The target is a DUF306 domain-containing protein: MIRQLTLYVLISILFAAAGCSSTTFGNHETMEPPDESLINTYWKLVRLDGAPIIAQENFREAHMVLHQDASRLAGATGCNTLMGSYQVENEHIAFNQVAATKRACPVPQMETERTFLAALKQATAWRVEGARLVLSSDNNEPLASFEAVHLY

The starting nanobody, numbered sequentially along its chain, is: EVKLVESGGGLVQPGGSLRLSCAASGFTLSVLSMGWYRQTPGKQRDLVADIEDGGPIFYGDSVKGRFTISRDNTKNTVYLQMNSLKPEDTAVYYCARAEPAGGGLEEYWGQGTQVTVSS

The predicted pose of the binder on its target:
Amino acid sequence: MIRQLTLYVLISILFAAAGCSSTTFGNHETMEPPDESLINTYWKLVRLDGAPIIAQENFREAHMVLHQDASRLAGATGCNTLMGSYQVENEHIAFNQVAATKRACPVPQMETERTFLAALKQATAWRVEGARLVLSSDNNEPLASFEAVHLY
Amino acid sequence: EVKLVESGGGLVQPGGSLRLSCAASGFTLSVLSMGWYRQTPGKQRDLVADIEDGGPIFYGDSVKGRFTISRDNTKNTVYLQMNSLKPEDTAVYYCARAEPAGGGLEEYWGQGTQVTVSS
């Protein structure tokens, strides 16, 4: 990455022929795509407590959107409709007044719902890298991860 | 009073089409989602289609490509266009709507409309 740029500016002259890459030295994964915006992005839930989310036929995909208007949280738990609000400051996030409808679903969907709601309650930090969002607890333990999805 | 009214159900032959409508009245707030669910006797209600505020649309796997949900906010109505109907689409179809209310989230359901696909 470019993060060593300041430390080794003087050495960059030695790699004039390595404009795109050095043949046997650290391969640059090419220019990173811009990070997705935390706000107004469709965040598909892909992991809870390190375990992947298994696709469920005929149930709403678990996801969230952090809307800019009124700092509104909206989405689905994999079973129920999800709403709430959020506050973001720098790398910190807090979810408030999180609520879901009360439809009963089969046990796998109810477990996903319960764990997702718990992750939102415990989250204190966020990080976006490319199309991936991770929510973490006070101890930097990952609680949930999401992928950005662009809807047609 | 808050009310959802489904219409457009009926008897149709396999391969046929129906269009369901769900008109909402008594609501004054933006909706978080509106959608269609279906139920056969002795089973839970299955997602057919749902449309969220801000535009995400979801379909149940068994209806994807055959059914289309749409929304007319000026009429406070959601529609379900059902094409290429099959006998397994026979069910009571319910409209549902989720709205903030009383500091929580309330879910409202219609009384349902019967769809029967049979020769």
């Amino acid at each position: 990455m470019i993060r060593q740029l300041t430390l080794y500016v003087l050495i960059s002259i030695l790699f004039a022929a390595a404009g795109c890459s050095s043949t046997t030295f650290g391969n640059h994964e090419t220019m990173e795509p811009p990070d997705e915006s935390l706000i107004n992005t469709y965040w598909k839930l892909v992991r809870l407590d390190g375990a992947p989310i298994i696709a469920q036929e005929n149930f709403r995909e678990a996801h969230m959107v952090l809307h800019q208007d009124a700092s509104r949280l909206a989405g689905a738990t994999g079973c129920n409709t999800l709403m709430g609000s959020y506050q973001v400051e720098n790398e910190h996030i807090a979810f408030n007044q999180v609520a879901a409808t009360k439809r009963a679903c089969p046990v796998p969907q109810m477990e996903t719902e319960r764990t997702f709601l718990a992750a939102l309650k415990q989250a204190t930090a966020w990080r976006v890298e490319g199309a991936r969002l991770v929510l973490s607890s006070d101890n930097n333990e990952p609680l949930a991860s999401f992928e950005a999805v662009h809807l047609y | 009073e808050v009310k959802l009214v489904e219409s457009g159900g009926g008897l149709v032959q396999p391969g046929g089409s129906l269009r369901l409508s769900c008109a909402a009245s008594g609501f004054t707030l933006s909706v978080l989602s509106m959608g269609w669910y279906r139920q056969t006797p002795g089973k839970q209600r299955d997602l057919v289609a749902d449309i969220e505020d801000g535009g995400p649309i979801f379909y149940g796997d068994s209806v994807k490509g055959r059914f289309t949900i749409s929304r007319d906010n000026t009429k406070n109505t959601v529609y379900l266009q059902m094409n290429s109907l099959k006998p397994e689409d026979t069910a009571v179809y319910y409209c549902a709507r989720a709205e903030p209310a009383g500091g929580g989230l309330e879910e409202y359901w219609g009384q349902g409309t019967q769809v029967t696909v049979s020769s």

All structures and binding outcomes here are computed predictions, not measurements.

We begin with serine 33 to leucine, proline 56 to tyrosine and phenylalanine 58 to threonine. On the target, the serine hydrogen-bonds to Thr81, the proline rests against Tyr42 and Leu151, and the phenylalanine meets Glu61. The variant is predicted to bind worse. It has no reliable placement, so contacts cannot say why. The starting design remains the template, our best so far.

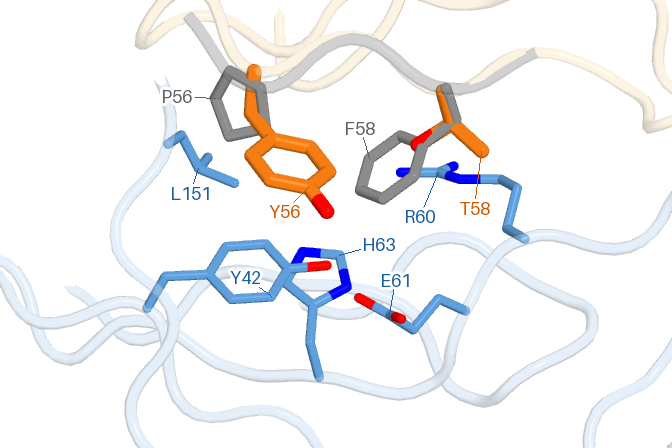
Proline 56 to tyrosine and phenylalanine 58 to threonine are overlaid on the earlier pose, old side chains gray and new ones orange, with target residues including Tyr42, Glu61 and Leu151 blue. Dashes in these pictures mark polar contacts in a single prediction; only those that persist from model to model count as bonds in the text.

Next, in CDR3, come glycine 104 to aspartate and leucine 105 to isoleucine. The glycine grazes target Met83, while the leucine lies across Thr81, Met83, Ala100 and Thr101. This design is predicted to bind far better and becomes the template. The aspartate forms a salt bridge with target Lys102, and the isoleucine adds Leu82 and Ala99 to the patch it covers. Charge pairing and broader nonpolar contact may both contribute.

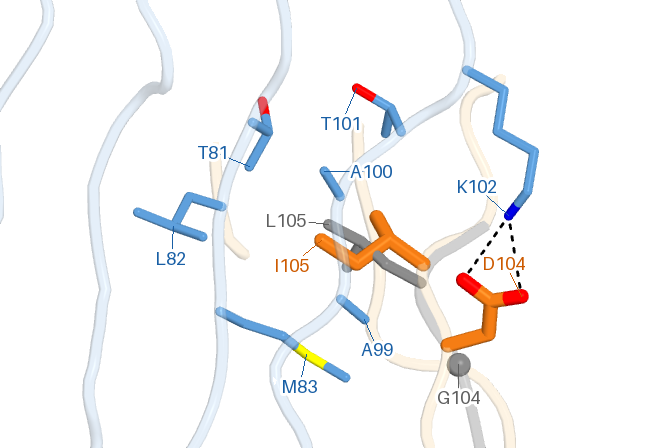
Glycine 104 to aspartate and leucine 105 to isoleucine appear with target Met83, Ala99 and Lys102.

Now we take leucine 32 to tyrosine, serine 33 to tyrosine and alanine 98 to asparagine. All three original residues touch target Thr81, the serine only faintly, and the leucine also reaches Met83. Predicted binding is better, and all three substitutions carry forward. Tyr32 lies against target Arg72, Tyr33 covers target Thr81, and Asn98 hydrogen-bonds to that threonine. Fuller contact with these strands plausibly helps.

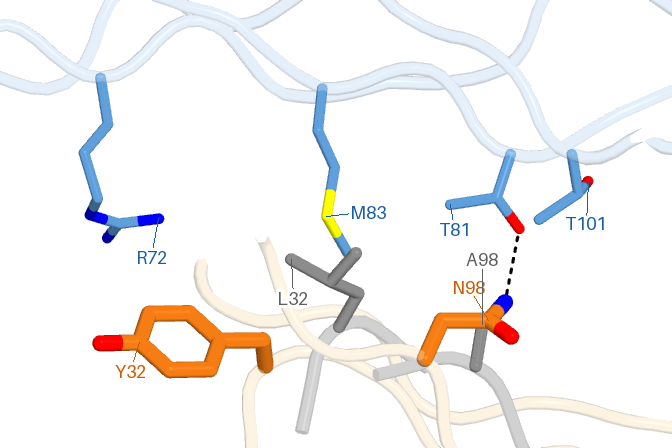
Leucine 32 to tyrosine and alanine 98 to asparagine are shown with target Arg72, Thr81 and Met83.

In CDR2, we try glutamate 52 to leucine and isoleucine 57 to proline. The glutamate forms a salt bridge with target Arg60 and a hydrogen bond with His63; the isoleucine only brushes Arg60. The pair is predicted to bind far worse. The nanobody shifts, Leu52 settles on target Val65 and His67, and Pro57 finds no lasting partner. Losing the charge is a likely cause, though proline may also strain the backbone.

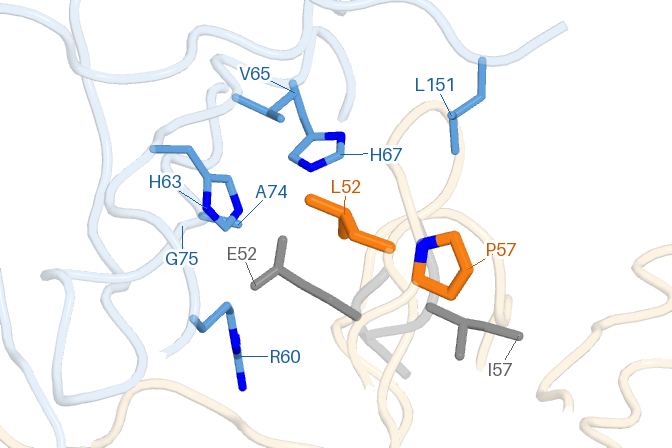
Glutamate 52 to leucine and isoleucine 57 to proline appear with target Arg60, His63, Val65 and His67.

The next step pairs asparagine 98 to valine with aspartate 104 to glutamate, replacing the partners of target Thr81 and Lys102. The prediction is worse binding. Valine nestles against target Thr81, Met83 and Thr101, but the hydrogen bond and salt bridge are gone. Glutamate keeps aspartate's charge, so side-chain length may matter for that bridge.

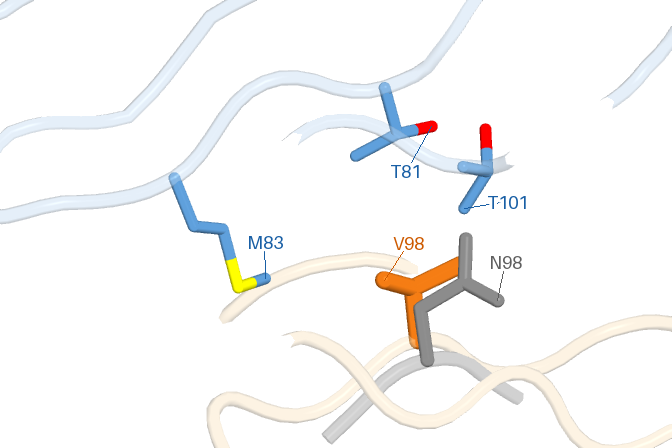
Asparagine 98 to valine is drawn with target Thr81, Met83 and Thr101.

Consider glycine 54 to tyrosine, glycine 55 to methionine, asparagine 98 to tyrosine and isoleucine 105 to threonine. The glycines skim the target near Leu151, the asparagine bonds to Thr81, and the isoleucine covers Met83 and Ala99 through Thr101. This variant is predicted to bind far worse, and no dependable pose emerges. Added bulk or a more polar residue 105 could be responsible.

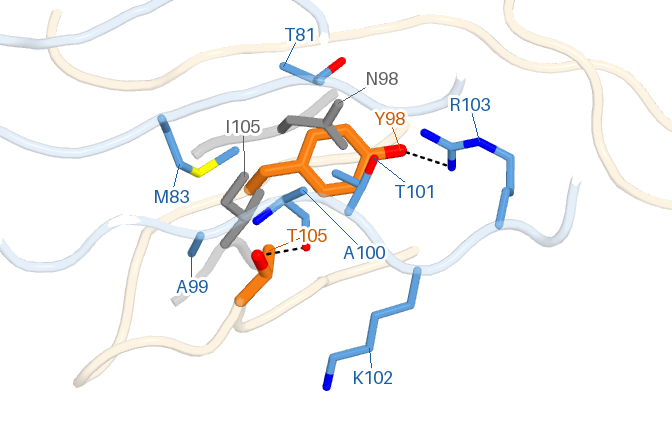
Asparagine 98 to tyrosine and isoleucine 105 to threonine appear with target Thr81, Met83 and Thr101.

Another step combines proline 56 to glutamate, phenylalanine 58 to glutamate, glycine 103 to isoleucine and glutamate 107 to lysine. On the target, the proline contacts Tyr42 and Leu151, the phenylalanine Phe59 and Arg60, and the glutamate Thr101; the glycine hovers near Gln97. Modeled binding is far worse, with no trustworthy placement. Putting charges against nonpolar side chains may be costly.

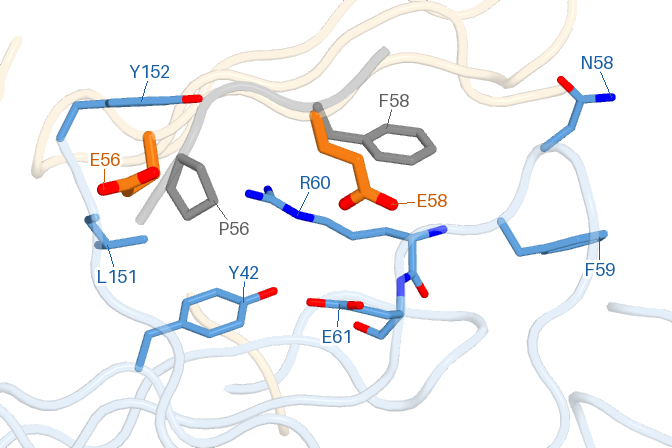
Proline 56 to glutamate and phenylalanine 58 to glutamate are overlaid on the earlier pose beside target Tyr42, Phe59, Arg60 and Leu151.

Then come glutamate 52 to glutamine, glycine 55 to tryptophan and proline 56 to leucine. The glutamate pairs with target Arg60, the glycine grazes Leu151, and the proline sits on Tyr42 and Leu151. The result is predicted to bind far worse. Trp55 and Leu56 meet target Leu151 and Tyr42 respectively, but Gln52 scarcely reaches Arg60. Since glutamine is similar in shape but neutral, suspicion again falls on the lost charge.

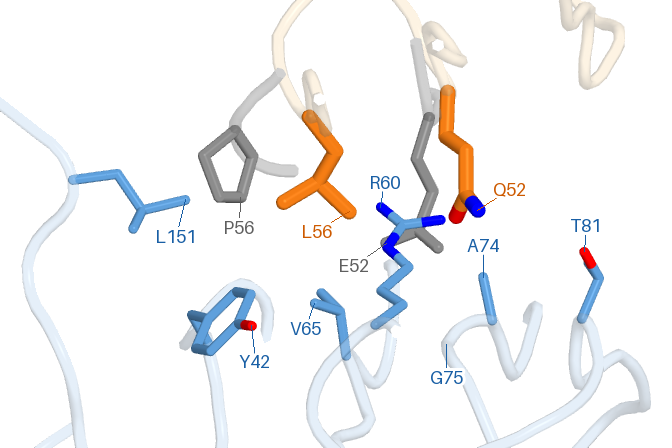
Glutamate 52 to glutamine and proline 56 to leucine are shown with target Tyr42, Arg60 and Leu151.

We turn to tyrosine 32 to leucine, tyrosine 33 to arginine, aspartate 53 to glutamate and phenylalanine 58 to threonine. The tyrosines touch target Arg72 and Thr81, the aspartate engages Arg72 and His67, and the phenylalanine leans on Phe59 and Arg60. Far worse binding is predicted. Glu53 keeps the salt bridge, and Arg33 and Thr58 gain hydrogen bonds, but Arg33 brings positive charge close to target Arg60. That repulsion, along with a lost bridge to target Lys102, probably outweighs the gains.

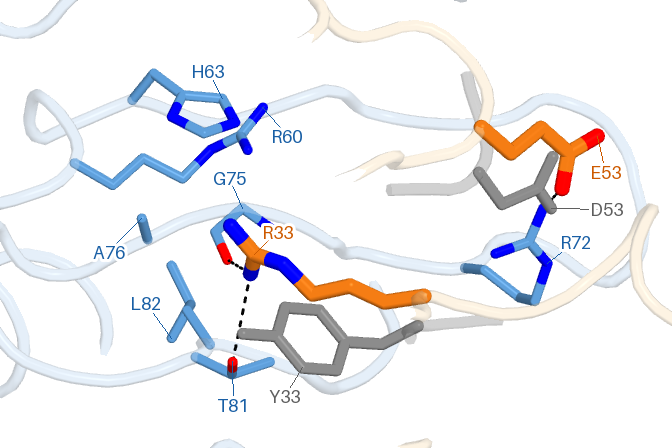
Tyrosine 33 to arginine and aspartate 53 to glutamate appear with target Arg60, Arg72 and Thr81.

Next are tyrosine 32 to leucine, tyrosine 33 to serine, asparagine 98 to valine and aspartate 104 to glycine. Between them, the outgoing residues hold target Arg72, Thr81 and Lys102. This design is predicted to bind far worse. Leu32 and Val98 both reach target Thr81, but Ser33 and Gly104 make only glancing contact. Giving up aromatic packing and a salt bridge together is a plausible explanation.

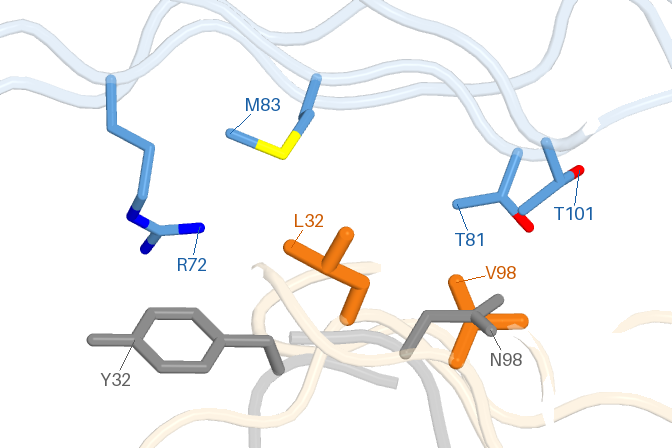
Tyrosine 32 to leucine and asparagine 98 to valine are drawn with target Arg72, Thr81 and Met83.

Take glutamate 52 to tryptophan, glycine 102 to glutamine and glutamate 107 to glutamine. Glu52 engages target Arg60 and His63, the glycine brushes Gln97, and Glu107 rests on target Thr101. Predicted binding is far worse. The pose is uncertain, but a large neutral ring seems a poor replacement for the arginine's acidic partner.

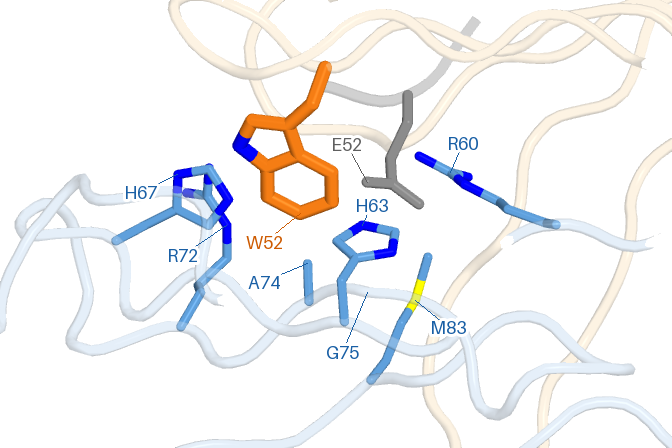
Glutamate 52 to tryptophan appears with target Arg60, His63 and Gly75.

Now come tyrosine 33 to isoleucine, aspartate 104 to valine and glutamate 107 to threonine, whose original residues contact target Thr81, Lys102 and Thr101 respectively. The variant is expected to bind far worse and cannot be placed reliably. Valine cannot form the lysine salt bridge, which may be part of the reason.

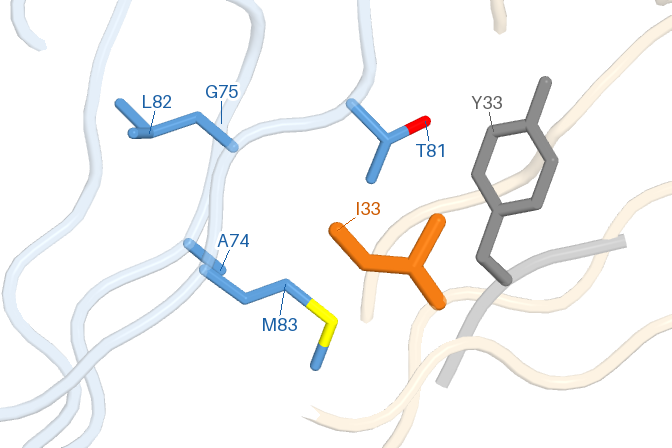
Tyrosine 33 to isoleucine is shown with target Gly75, Thr81 and Met83.

The following step joins aspartate 53 to glutamate with isoleucine 105 to asparagine. The aspartate pairs with target Arg72, and the isoleucine covers the Met83 patch. Binding is predicted to be far worse, with no clear pose. Glu53 preserves its salt bridge in an earlier variant, so a polar amide on that largely nonpolar patch is the likelier cause, although neither substitution is tested alone.

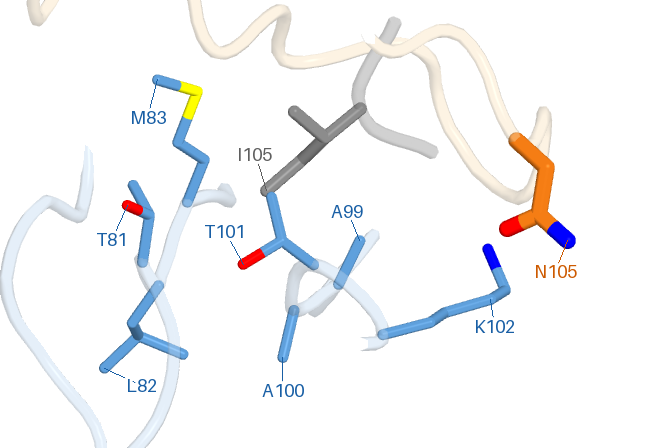
Isoleucine 105 to asparagine is overlaid on the earlier pose with target Met83, Ala99, Ala100 and Thr101.

We then try aspartate 53 to serine, phenylalanine 58 to glutamate, proline 100 to glutamine and glutamate 107 to leucine. Their target partners include, in order, Arg72, Phe59, Met83 and Thr101. The prediction is far worse binding, and the geometry is unresolved. Removing both an acid and an aromatic ring from CDR2 contacts could account for it.

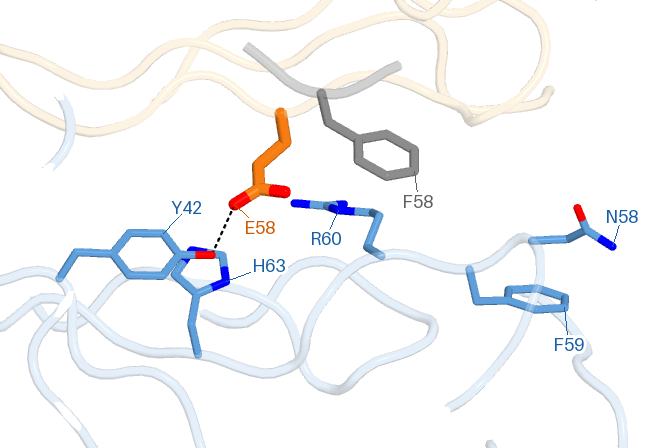
Phenylalanine 58 to glutamate appears with target Asn58, Phe59 and Arg60.

Consider tyrosine 33 to serine, proline 56 to glycine and asparagine 98 to valine. The tyrosine and asparagine share target Thr81, while the proline meets Tyr42 and Leu151. This combination is predicted to bind far worse. No convincing complex emerges, but the smaller residues at 33 and 56 presumably leave surface uncovered.

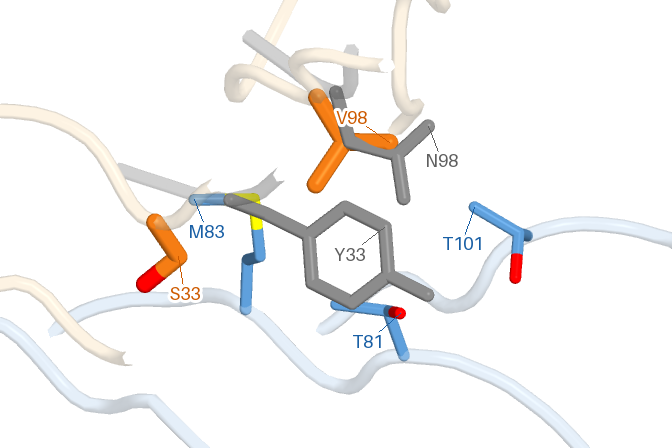
Tyrosine 33 to serine and asparagine 98 to valine are drawn with target Thr81, Met83 and Thr101.

Another step brings tyrosine 32 to methionine, tyrosine 33 to glycine, aspartate 50 to isoleucine and glycine 103 to histidine. The tyrosines contact target Arg72 and Thr81, the aspartate forms a salt bridge with Arg60, and the glycine skims Gln97 through Ala99. Modeled binding is far worse. Without a dependable pose, we can only suspect the missing ring at 33 and charge at 50.

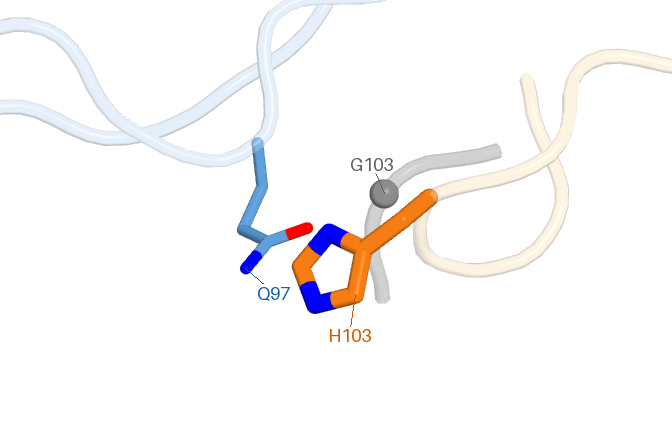
Glycine 103 to histidine is shown with target Gln97.

Now take tyrosine 32 to leucine, proline 56 to isoleucine, asparagine 98 to alanine and glycine 103 to asparagine. On the target, the tyrosine meets Arg72, the proline Tyr42 and Leu151, and the asparagine Thr81, while the glycine grazes Gln97 through Ala99. The design is predicted to bind better and becomes the template. Leu32 and Ile56 keep their predecessors' packing partners, Ala98 and Asn103 touch only lightly, and Asp53 gains packing against target His67 and Ala74. Isoleucine may suit its nonpolar site, but with other interactions lost, the contacts do not clearly explain the gain.

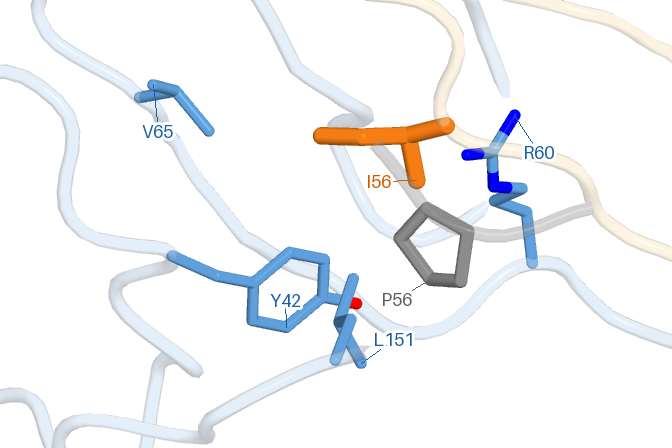
Proline 56 to isoleucine appears with target Tyr42, Arg60, Val65 and Leu151.

That template is the best design overall, predicted to bind far better than the start: EVKLVESGGGLVQPGGSLRLSCAASGFTLSVLYMGWYRQTPGKQRDLVADIEDGGIIFYGDSVKGRFTISRDNTKNTVYLQMNSLKPEDTAVYYCARAEPAGNDIEEYWGQGTQVTVSS

Its modeled interface is confident. It retains serine 33 to tyrosine, proline 56 to isoleucine, glycine 103 to asparagine, glycine 104 to aspartate and leucine 105 to isoleucine, while positions 32 and 98 are back to their starting residues.

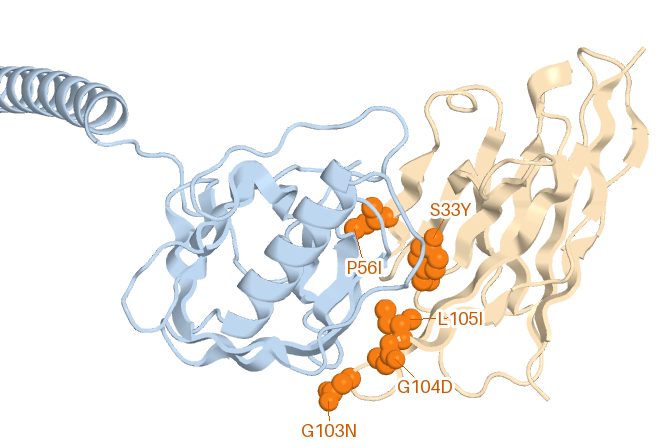
The whole final complex shows the target in pale blue, the nanobody in pale orange and the side chains that differ from the start as orange spheres.

For this target, the predictions favor acids placed against its basic residues: binder Glu52 with Arg60, Asp53 with Arg72 and Asp104 with Lys102. Around these, they favor aromatic or nonpolar packing: binder Tyr33 on Thr81, Ile56 on Tyr42 and Leu151, Phe58 on Phe59 and Arg60, and Ile105 on Met83 and the Ala99 to Thr101 loop. Binder positions 32 and 98 appear more tolerant, since improved designs carry leucine or tyrosine at the first and alanine or asparagine at the second.

Because substitutions always arrive in groups, each preference is an inference. Still, the predictions argue against removing those acids, putting positive charge or a small residue at binder position 33, and placing acidic or small polar side chains at 56, 58 or 105.